Side-chain replacements in a nanobody against a Cytophagia DUF4595 protein

The target was a DUF4595 domain-containing protein from Cytophagia, possibly a single domain of it. The site lay mostly on strands and loops, where aromatic and aliphatic side chains were interspersed with polar and a few charged ones.

Target sequence: MKIIYGFLLLCIGLVGCKDKNDPIDMLGKAPILSQIKTNGKLQTEFIYNAENKLIEIRKYFDDGTNIWESRRYEYNKDKVVKSEFWSSHPLYLSSWPAPGKPLTLQSVTVYEYSSSQNQPAKELNYAADGKQLLSYTVHAYTLTGRKIKSQTFAAEGRETFTQTYEYDSRGNLSNWATSYWEYDTHANPLQNLQVPYSDPSWVSPNNATENFGKDANGKKTNVWRYEYTYTGWDFPLTMKTFIGGKLMGQSEFSYREWVR

Starting nanobody (VHH): EVQLVESGGGLVQPGGSLTLSCAASGFTISNADLAWYRQAPGKKRELVAGINYRGLTLYADSVKGRFTISRDNAKNSVYLQMNSLRAEDTAVYYCAALSTTGVLSNIRYFYWGQGTLVTVSS

A model of the two together, with the target as the first chain:
Amino acid sequence: MKIIYGFLLLCIGLVGCKDKNDPIDMLGKAPILSQIKTNGKLQTEFIYNAENKLIEIRKYFDDGTNIWESRRYEYNKDKVVKSEFWSSHPLYLSSWPAPGKPLTLQSVTVYEYSSSQNQPAKELNYAADGKQLLSYTVHAYTLTGRKIKSQTFAAEGRETFTQTYEYDSRGNLSNWATSYWEYDTHANPLQNLQVPYSDPSWVSPNNATENFGKDANGKKTNVWRYEYTYTGWDFPLTMKTFIGGKLMGQSEFSYREWVR
Amino acid sequence: EVQLVESGGGLVQPGGSLTLSCAASGFTISNADLAWYRQAPGKKRELVAGINYRGLTLYADSVKGRFTISRDNAKNSVYLQMNSLRAEDTAVYYCAALSTTGVLSNIRYFYWGQGTLVTVSS
């Protein structure tokens, strides 16, 4: 028997303007991540324009004051069409960052979309001049928008990397090559960021509580464990990170109250 | 025990090619950013090529177009194809991994290999 939703209209009228325990309240309001501090120092900052679209992610040195990298986004209407990667080093993956060097543009990414997807079908990575193609990545999605494969190619077309993605029954990324993940049942705030994601855990609806590999006998190796406290909106407030059982640090998450 | 073991170094003539390999054990590279560094005699260690967990690559200007980094997460390995080698490419080459797992965590954890010598000499 199908019930016509007169209850729903009446319940909407009785609920009021906001429920602090609901990650998505009336009118589409939800917490949006603004800062991450680690060990009391600012580590990541999320910057939005006046229309609440993410325009920059800044990452800081361990001093919490000097920026070591910045990723900046340009939109055409509601879609990111271009991003810039800025760093205090000439290479993206420097393990030797030193405070005090100015940020310089390292690369430009152009995003191409198919008409059926809100996420990029292809990413073109250019040198700082915006002209020399360095590499490109092609993504495959299910009909419901879940990424299942990414293939990266050198500019001349030789494949340099391929990755497939597998998910559990809740939609969390369950394993990635030889990396395994376990999750809580609380909401992952990264789903509120509306830019092409740069990290596979952005697709998971829940927060990772463990990441590990396995040896030949199936025993867990290199266990990373995460313990959370939560806001009244059921998003992470703090996270402790353990590697091999040793506490390595604690992060604090700050949110903007309004999205849209 | 966590290890990164480089191989494939050796003596090669100018204009030649070598492939360096780095096998990881005791951790998975799937969620790590990977890089090749080199250190020439009397020089500081410098980043040569990097590949992030999504497969995006970057190169030092001195090696662009000649070197290609790649990764095979199923084999837990990273590679550096070096073509058109020059005398200035002579160095000890190191594999490095930087874990960037835990999307909400910015805890950095470095692993370094022992190095493999590449000598480019006629």
């Amino acid at each position: 028997m199908k019930i016509i939703y007169g209850f729903l209209l009446l319940c909407i009228g009785l609920v009021g303007c906001k429920d602090k325990n609901d990650p998505i309240d009336m009118l589409g309001k939800a917490p949006i991540l603004s800062q991450i501090k680690t060990n009391g120092k600012l580590q990541t900052e999320f910057i939005y324009n006046a229309e609440n679209k993410l325009i920059e992610i800044r990452k800081y040195f361990d001093d919490g004051t000097n920026i070591w990298e910045s990723r900046r986004y340009e939109y055409n209407k509601d879609k990111v069409v271009k991003s810039e990667f800025w760093s205090s080093h000439p290479l993206y993956l420097s393990s030797w960052p030193a405070p005090g060097k100015p940020l310089t543009l390292q690369s430009v990414t152009v995003y191409e979309y198919s008409s059926s997807q809100n996420q990029p079908a292809k990413e073109l990575n250019y040198a700082a001049d915006g002209k020399q193609l360095l590499s490109y990545t092609v993504h495959a999605y299910t009909l419901t928008g879940r990424k299942i494969k990414s293939q990266t190619f050198a500019a001349e077309g030789r494949e340099t990397f391929t990755q497939t993605y597998e998910y559990d029954s809740r939609g969390n990324l369950s394993n990635w090559a030889t990396s395994y993940w376990e999750y809580d049942t609380h909401a992952n705030p990264l789903q509120n960021l509306q830019v092409p994601y740069s990290d596979p855990s952005w697709v998971s609806p829940n927060n990772a509580t463990e990441n590990f590999g396995k040896d030949a006998n199936g025993k867990k190796t290199n266990v990373w464990r995460y313990e959370y406290t939560y806001t009244g909106w059921d998003f992470p407030l703090t996270m402790k990170t353990f590697i091999g059982g040793k506490l390595m640090g604690q992060s604090e998450f700050s949110y903007r109250e309004w999205v849209r | 025990e966590v290890q990164l073991v480089e191989s494939g170094g050796g003596l090669v003539q100018p204009g030649g090619s070598l492939t360096l390999s780095c096998a990881a054990s005791g951790f998975t590279i799937s969620n790590a950013d990977l890089a090749w560094y080199r250190q020439a005699p009397g020089k500081k260690r410098e980043l040569v090529a990097g590949i992030n967990y999504r497969g995006l690559t970057l190169y030092a200007d001195s090696v662009k177009g000649r070197f290609t980094i790649s990764r095979d997460n199923a084999k837990n390995s990273v590679y550096l194809q070096m073509n058109s080698l020059r005398a200035e490419d002579t160095a000890v080459y190191y594999c490095a991994a930087l874990s960037t797992t835990g999307v909400l965590s910015n805890i950095r954890y470095f692993y370094w290999g022992q190095g493999t010598l590449v000598t480019v000499s006629s």

None of these binders was made or assayed, and all structures and binding effects were computed. Numbering runs sequentially along each chain and follows no antibody scheme. Each mutant was built on and compared with the current lead, initially the starting nanobody.

1. Leu58Ile, in CDR2, left predicted affinity about the same. Both isomers rested against target Leu91, so moving the branch point appeared to matter little to this hydrophobic contact.

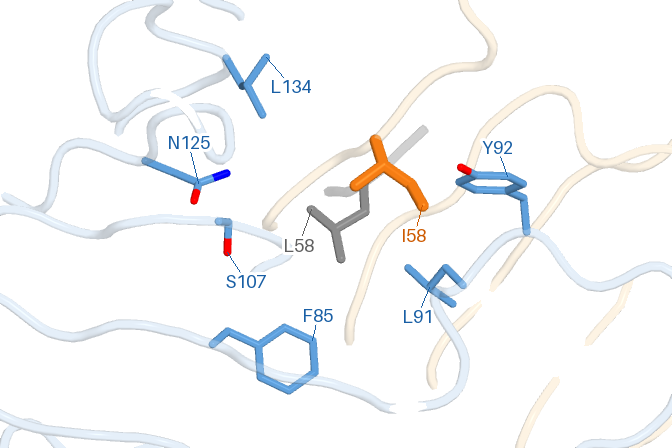
Leu58Ile, with the old side chain gray, the new one orange and target residues, including Leu91 and Tyr92, blue. Here and below, any dashes link polar atoms that lie close in one sampled model; a bond that most other predictions lack is treated as absent in the text.

2. Gly102Ser, in CDR3, made no clear difference to the modelled interaction. Neither residue held a steady contact with the target, leaving the added hydroxyl without a partner there.

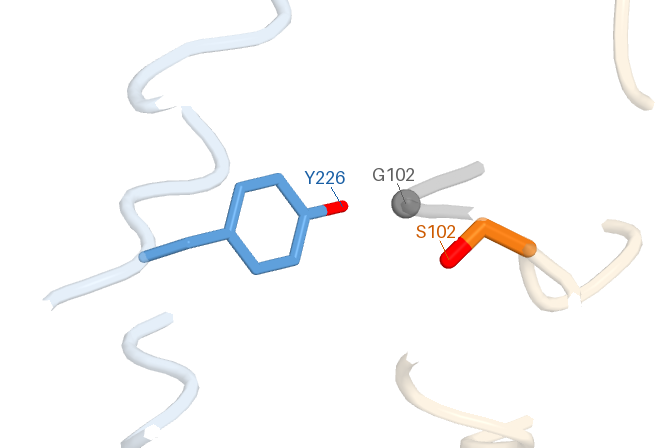
Gly102Ser, shown with target Tyr226.

3. With Leu56Phe, in CDR2, predicted affinity was essentially unchanged. The ring lay against target Asn125, as leucine had, and this polar neighbour probably offered little to a larger hydrophobic group.

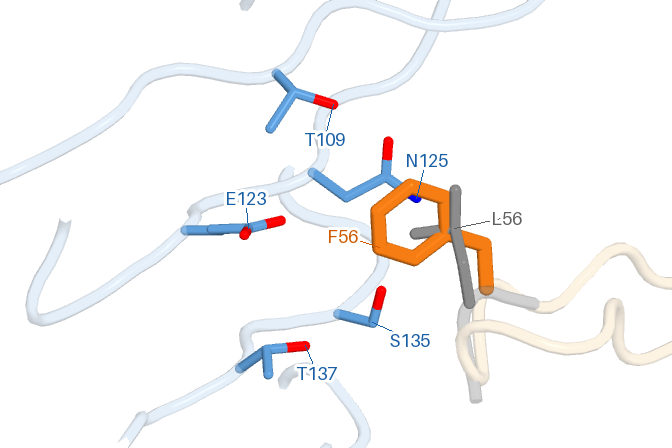
Leu56Phe, with target Glu123, Asn125 and Ser135.

4. Phe110Gln, in CDR3, was expected neither to enhance nor to reduce affinity. Phenylalanine had no persistent target contact to lose, and glutamine only grazed the target loop from Leu93 to Trp96.

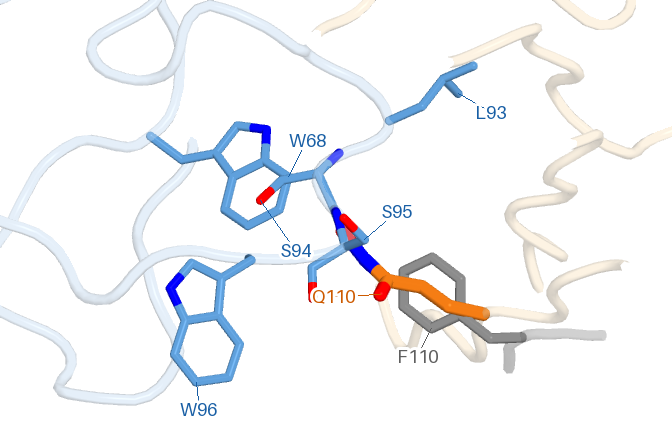
Phe110Gln, with target Trp68 and Leu93 through Trp96.

5. Thr57Asp + Phe110Arg gave a predicted affinity similar to the current lead's. In CDR2, aspartate exchanged threonine's marginal contacts for a salt bridge to target Arg158, while the new arginine leaned on target Trp96. However, the binder shifted and lost contacts, including that of its Leu104 with target Phe253, which may have offset the gains.

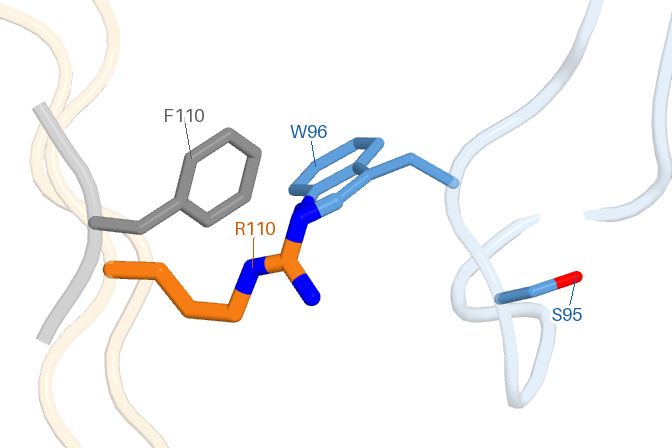
Phe110Arg, with target Ser95 and Trp96.

6. Ser99Thr + Phe110Met, both in CDR3, left the modelled interaction about as strong as before. Threonine, like serine, only brushed target Trp224, and methionine found no steady partner. The binder moved, gaining contacts around target Leu91 and losing others at target Thr178, Ser179 and Asn222.

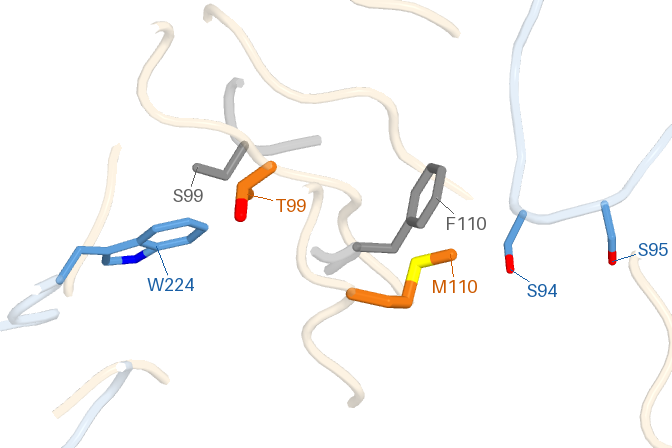
Ser99Thr + Phe110Met, with target Ser94, Ser95 and Trp224.

7. Ser30Arg + Tyr59His had little net effect on predicted affinity. In CDR1, serine's hydrogen bond to the backbone of target Trp176 gave way to arginine packing against target Phe161, possibly an even trade. Binder position 59, in CDR2, made no lasting target contact with either side chain.

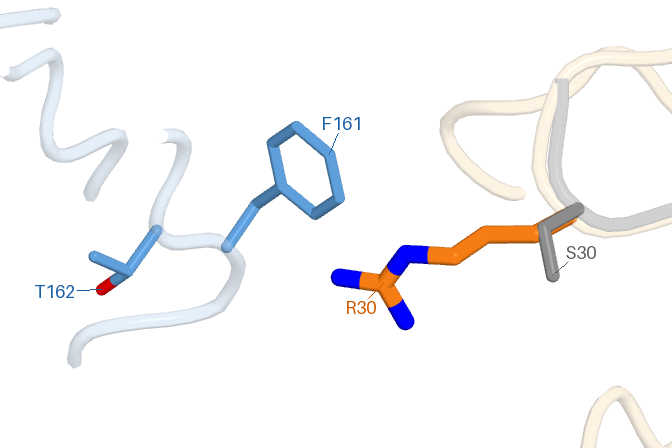
Ser30Arg, with target Phe161 and Thr162 and the old binder superimposed on the new pose.

8. Ser105Pro, in CDR3, increased predicted affinity, and this mutant became the current lead. Serine had scarcely reached target Met239, Thr241 and Ser251, whereas proline packed against target Ile36 and Met239. Its nonpolar ring probably suited these strand residues better than a hydroxyl, and may also have stiffened the loop. CDR1 contacts rearranged too, with binder Phe27 moving from target Asn222 to Trp224.

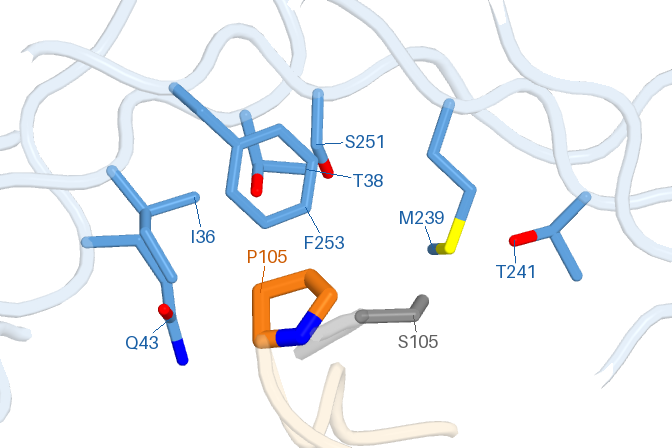
Ser105Pro, with target Ile36, Met239, Thr241 and Ser251.

9. Val103Gly, in CDR3, roughly matched the new lead in predicted affinity and was not kept. Valine had packed against target Trp181 and Ser201, which glycine hardly touched. Neighbouring binder Leu104 gained a contact with target Pro189 and a backbone hydrogen bond to target Tyr228, perhaps compensating.

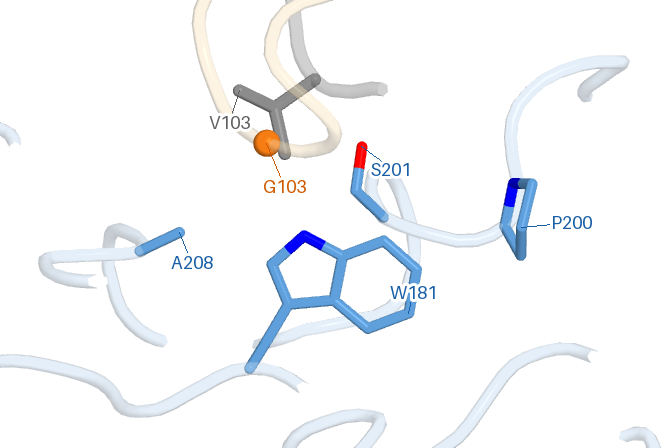
Val103Gly, with target Trp181, Ser201 and Ala208.

10. After Arg108Ser, in CDR3, predicted affinity stayed about level. Arginine had lain against target Trp68 and hydrogen-bonded to the backbone of target Tyr60, while serine made only glancing contacts. The arginine's interactions therefore seemed to bring little net benefit.

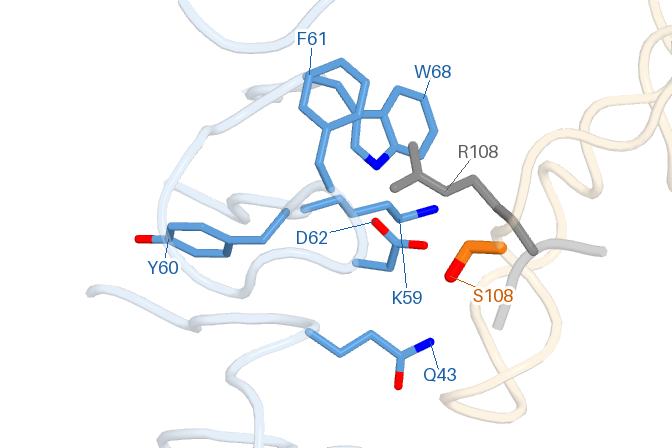
Arg108Ser, with target Lys59, Tyr60 and Trp68.

11. Gly102Ile did not appreciably alter predicted affinity. Glycine had been at the edge of contact with target Trp181, Asp199 and Ser201, and isoleucine merely skimmed Asp199. As with serine here, the added side chain found no substantial partner.

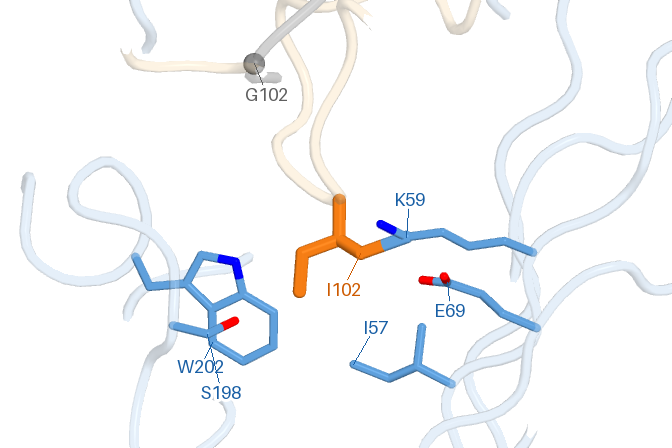
Gly102Ile, with target Lys59, Ser198 and Trp202 and the old binder overlaid on the new pose.

12. Ile51Met, in CDR2, was about neutral for the modelled interaction. Neither side chain engaged the target steadily. Elsewhere, binder Arg108 traded its hydrogen bond to target Tyr60 for a salt bridge with target Glu69.

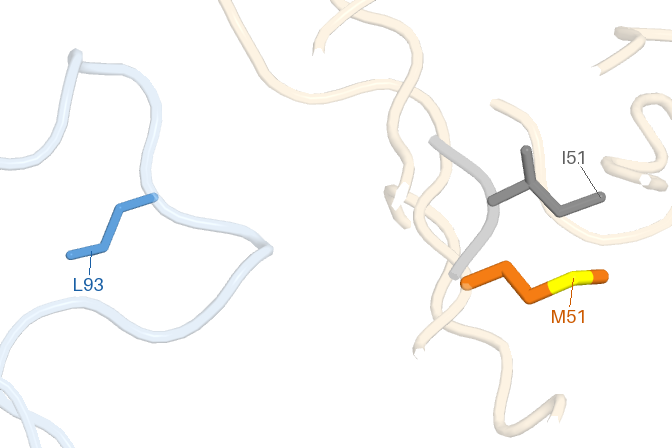
Ile51Met, shown with target Leu93.

13. With Arg108Lys the modelled interaction became stronger, and the replacement joined Pro105 in the current lead. Lysine kept the packing against target Trp68 and formed a salt bridge with target Glu69 in place of the bond to the Tyr60 backbone. Arginine had reached Glu69 in mutant 12 without benefit, so the charge pair alone was an incomplete explanation. Lysine may have fitted the adjacent ring and carboxylate better, while serine was too short to use them.

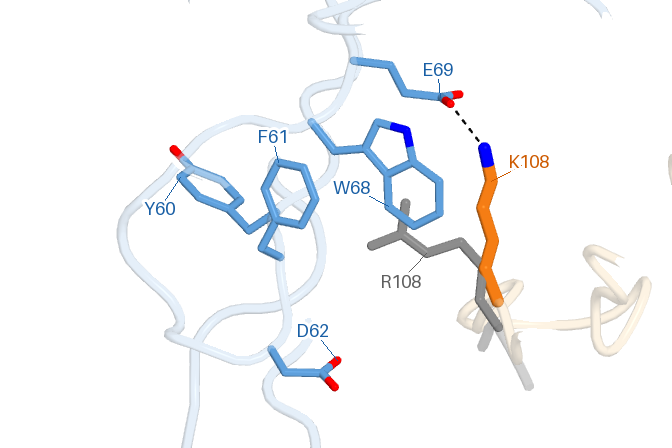
Arg108Lys, with target Tyr60, Trp68 and Glu69.

14. Ser99Ile was expected to enhance affinity and was carried forward. Isoleucine packed against target Trp224, which serine, and threonine in mutant 6, had only brushed, suggesting that the indole called for a longer nonpolar partner. Other shifts may have counted: binder Thr28, Ser30 and Asn31 gained hydrogen bonds, while some CDR3 packing was lost, including that of Pro105 with target Met239.

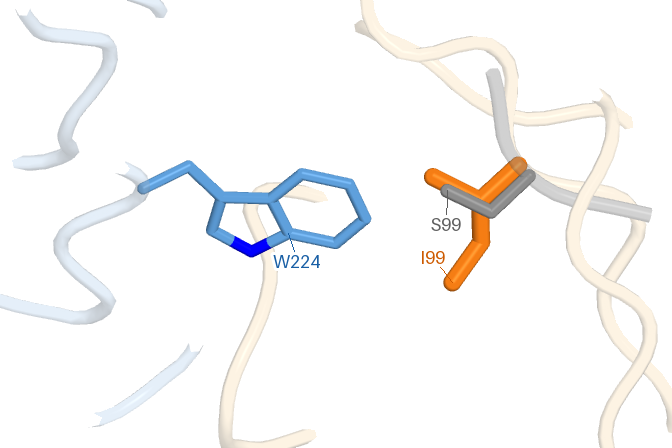
Ser99Ile, shown with target Trp224.

15. Leu104Pro, in CDR3, decreased predicted affinity, so leucine was retained. It had contacted target Ile36, Leu190, Ser201 and Phe253, of which proline kept only Leu190 and Phe253. The compact ring probably underfilled this largely hydrophobic patch and may have constrained the backbone unfavorably, although proline had helped at the next position.

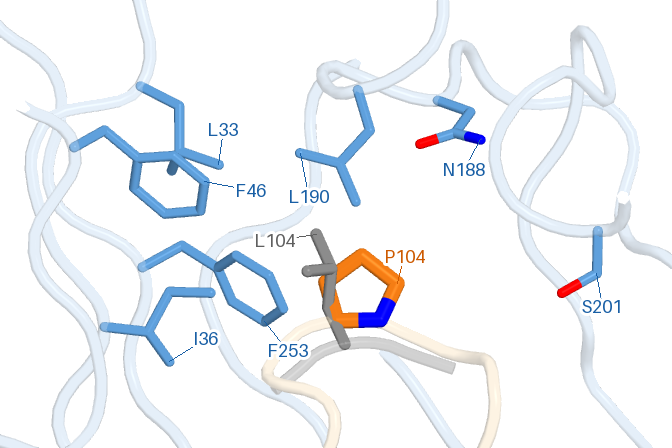
Leu104Pro, with target Ile36, Leu190, Ser201 and Phe253.

16. For Thr28Gln + Asp33Leu, both in CDR1, predicted affinity was higher, and the pair was kept. Threonine had rested on target Thr178 and Ser179 and hydrogen-bonded to the Gly213 backbone. The longer glutamine bonded to the target's Thr178 backbone and Asn222 while lying along Phe212 and Gly213. At binder position 33, a carboxylate against target Tyr92 gave way to leucine against target Leu91, plausibly a better match for that nonpolar surface. Neither replacement was examined alone, so their contributions could not be separated.

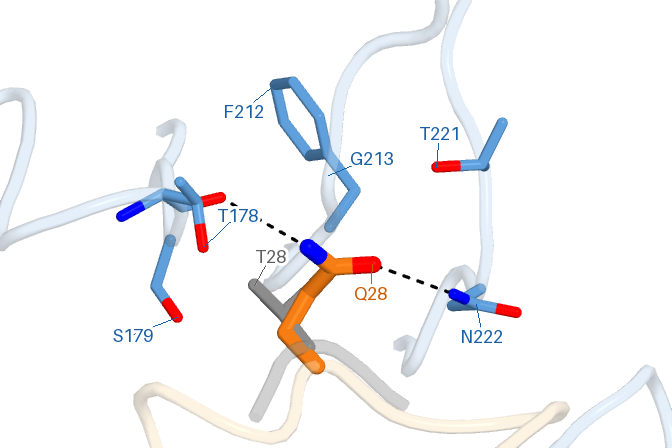
Thr28Gln, with target Thr178, Phe212, Gly213 and Asn222.

The best design overall was mutant 16, carrying Thr28Gln + Asp33Leu + Ser99Ile + Ser105Pro + Arg108Lys. Its predicted affinity was far higher than that of the starting nanobody, and its interface was modelled with confidence.

Final sequence: EVQLVESGGGLVQPGGSLTLSCAASGFQISNALLAWYRQAPGKKRELVAGINYRGLTLYADSVKGRFTISRDNAKNSVYLQMNSLRAEDTAVYYCAALITTGVLPNIKYFYWGQGTLVTVSS

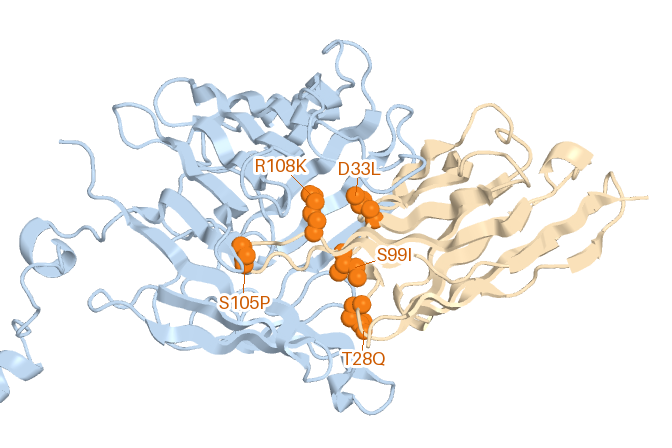
The final complex, with the target pale blue, the binder pale orange and side chains differing from the start as orange spheres.

Overall, the predictions favored a CDR3 with nonpolar side chains sized to the target's hydrophobic patches: isoleucine at 99 against Trp224, leucine at 104 against Ile36, Leu190 and Phe253, and proline at 105 against Ile36. Lysine was preferred at 108, beside target Trp68 and Glu69. In CDR1 they favored a long hydrogen-bonding side chain at 28 together with an aliphatic one at 33, facing target Leu91. Binder Ser30 and Asn31 supplied hydrogen bonds around target Ser179, and framework Tyr37 and Leu47 lay against target Tyr92.

The replacement to avoid was proline at binder position 104. Those tried at 51, 56 to 59, 102, 103 and 110, and arginine at 30, brought no predicted benefit, whether examined singly or in a pair. The models favored a closer chemical fit to nearby target residues over added bulk that found no partner, or new contacts gained at the expense of existing ones.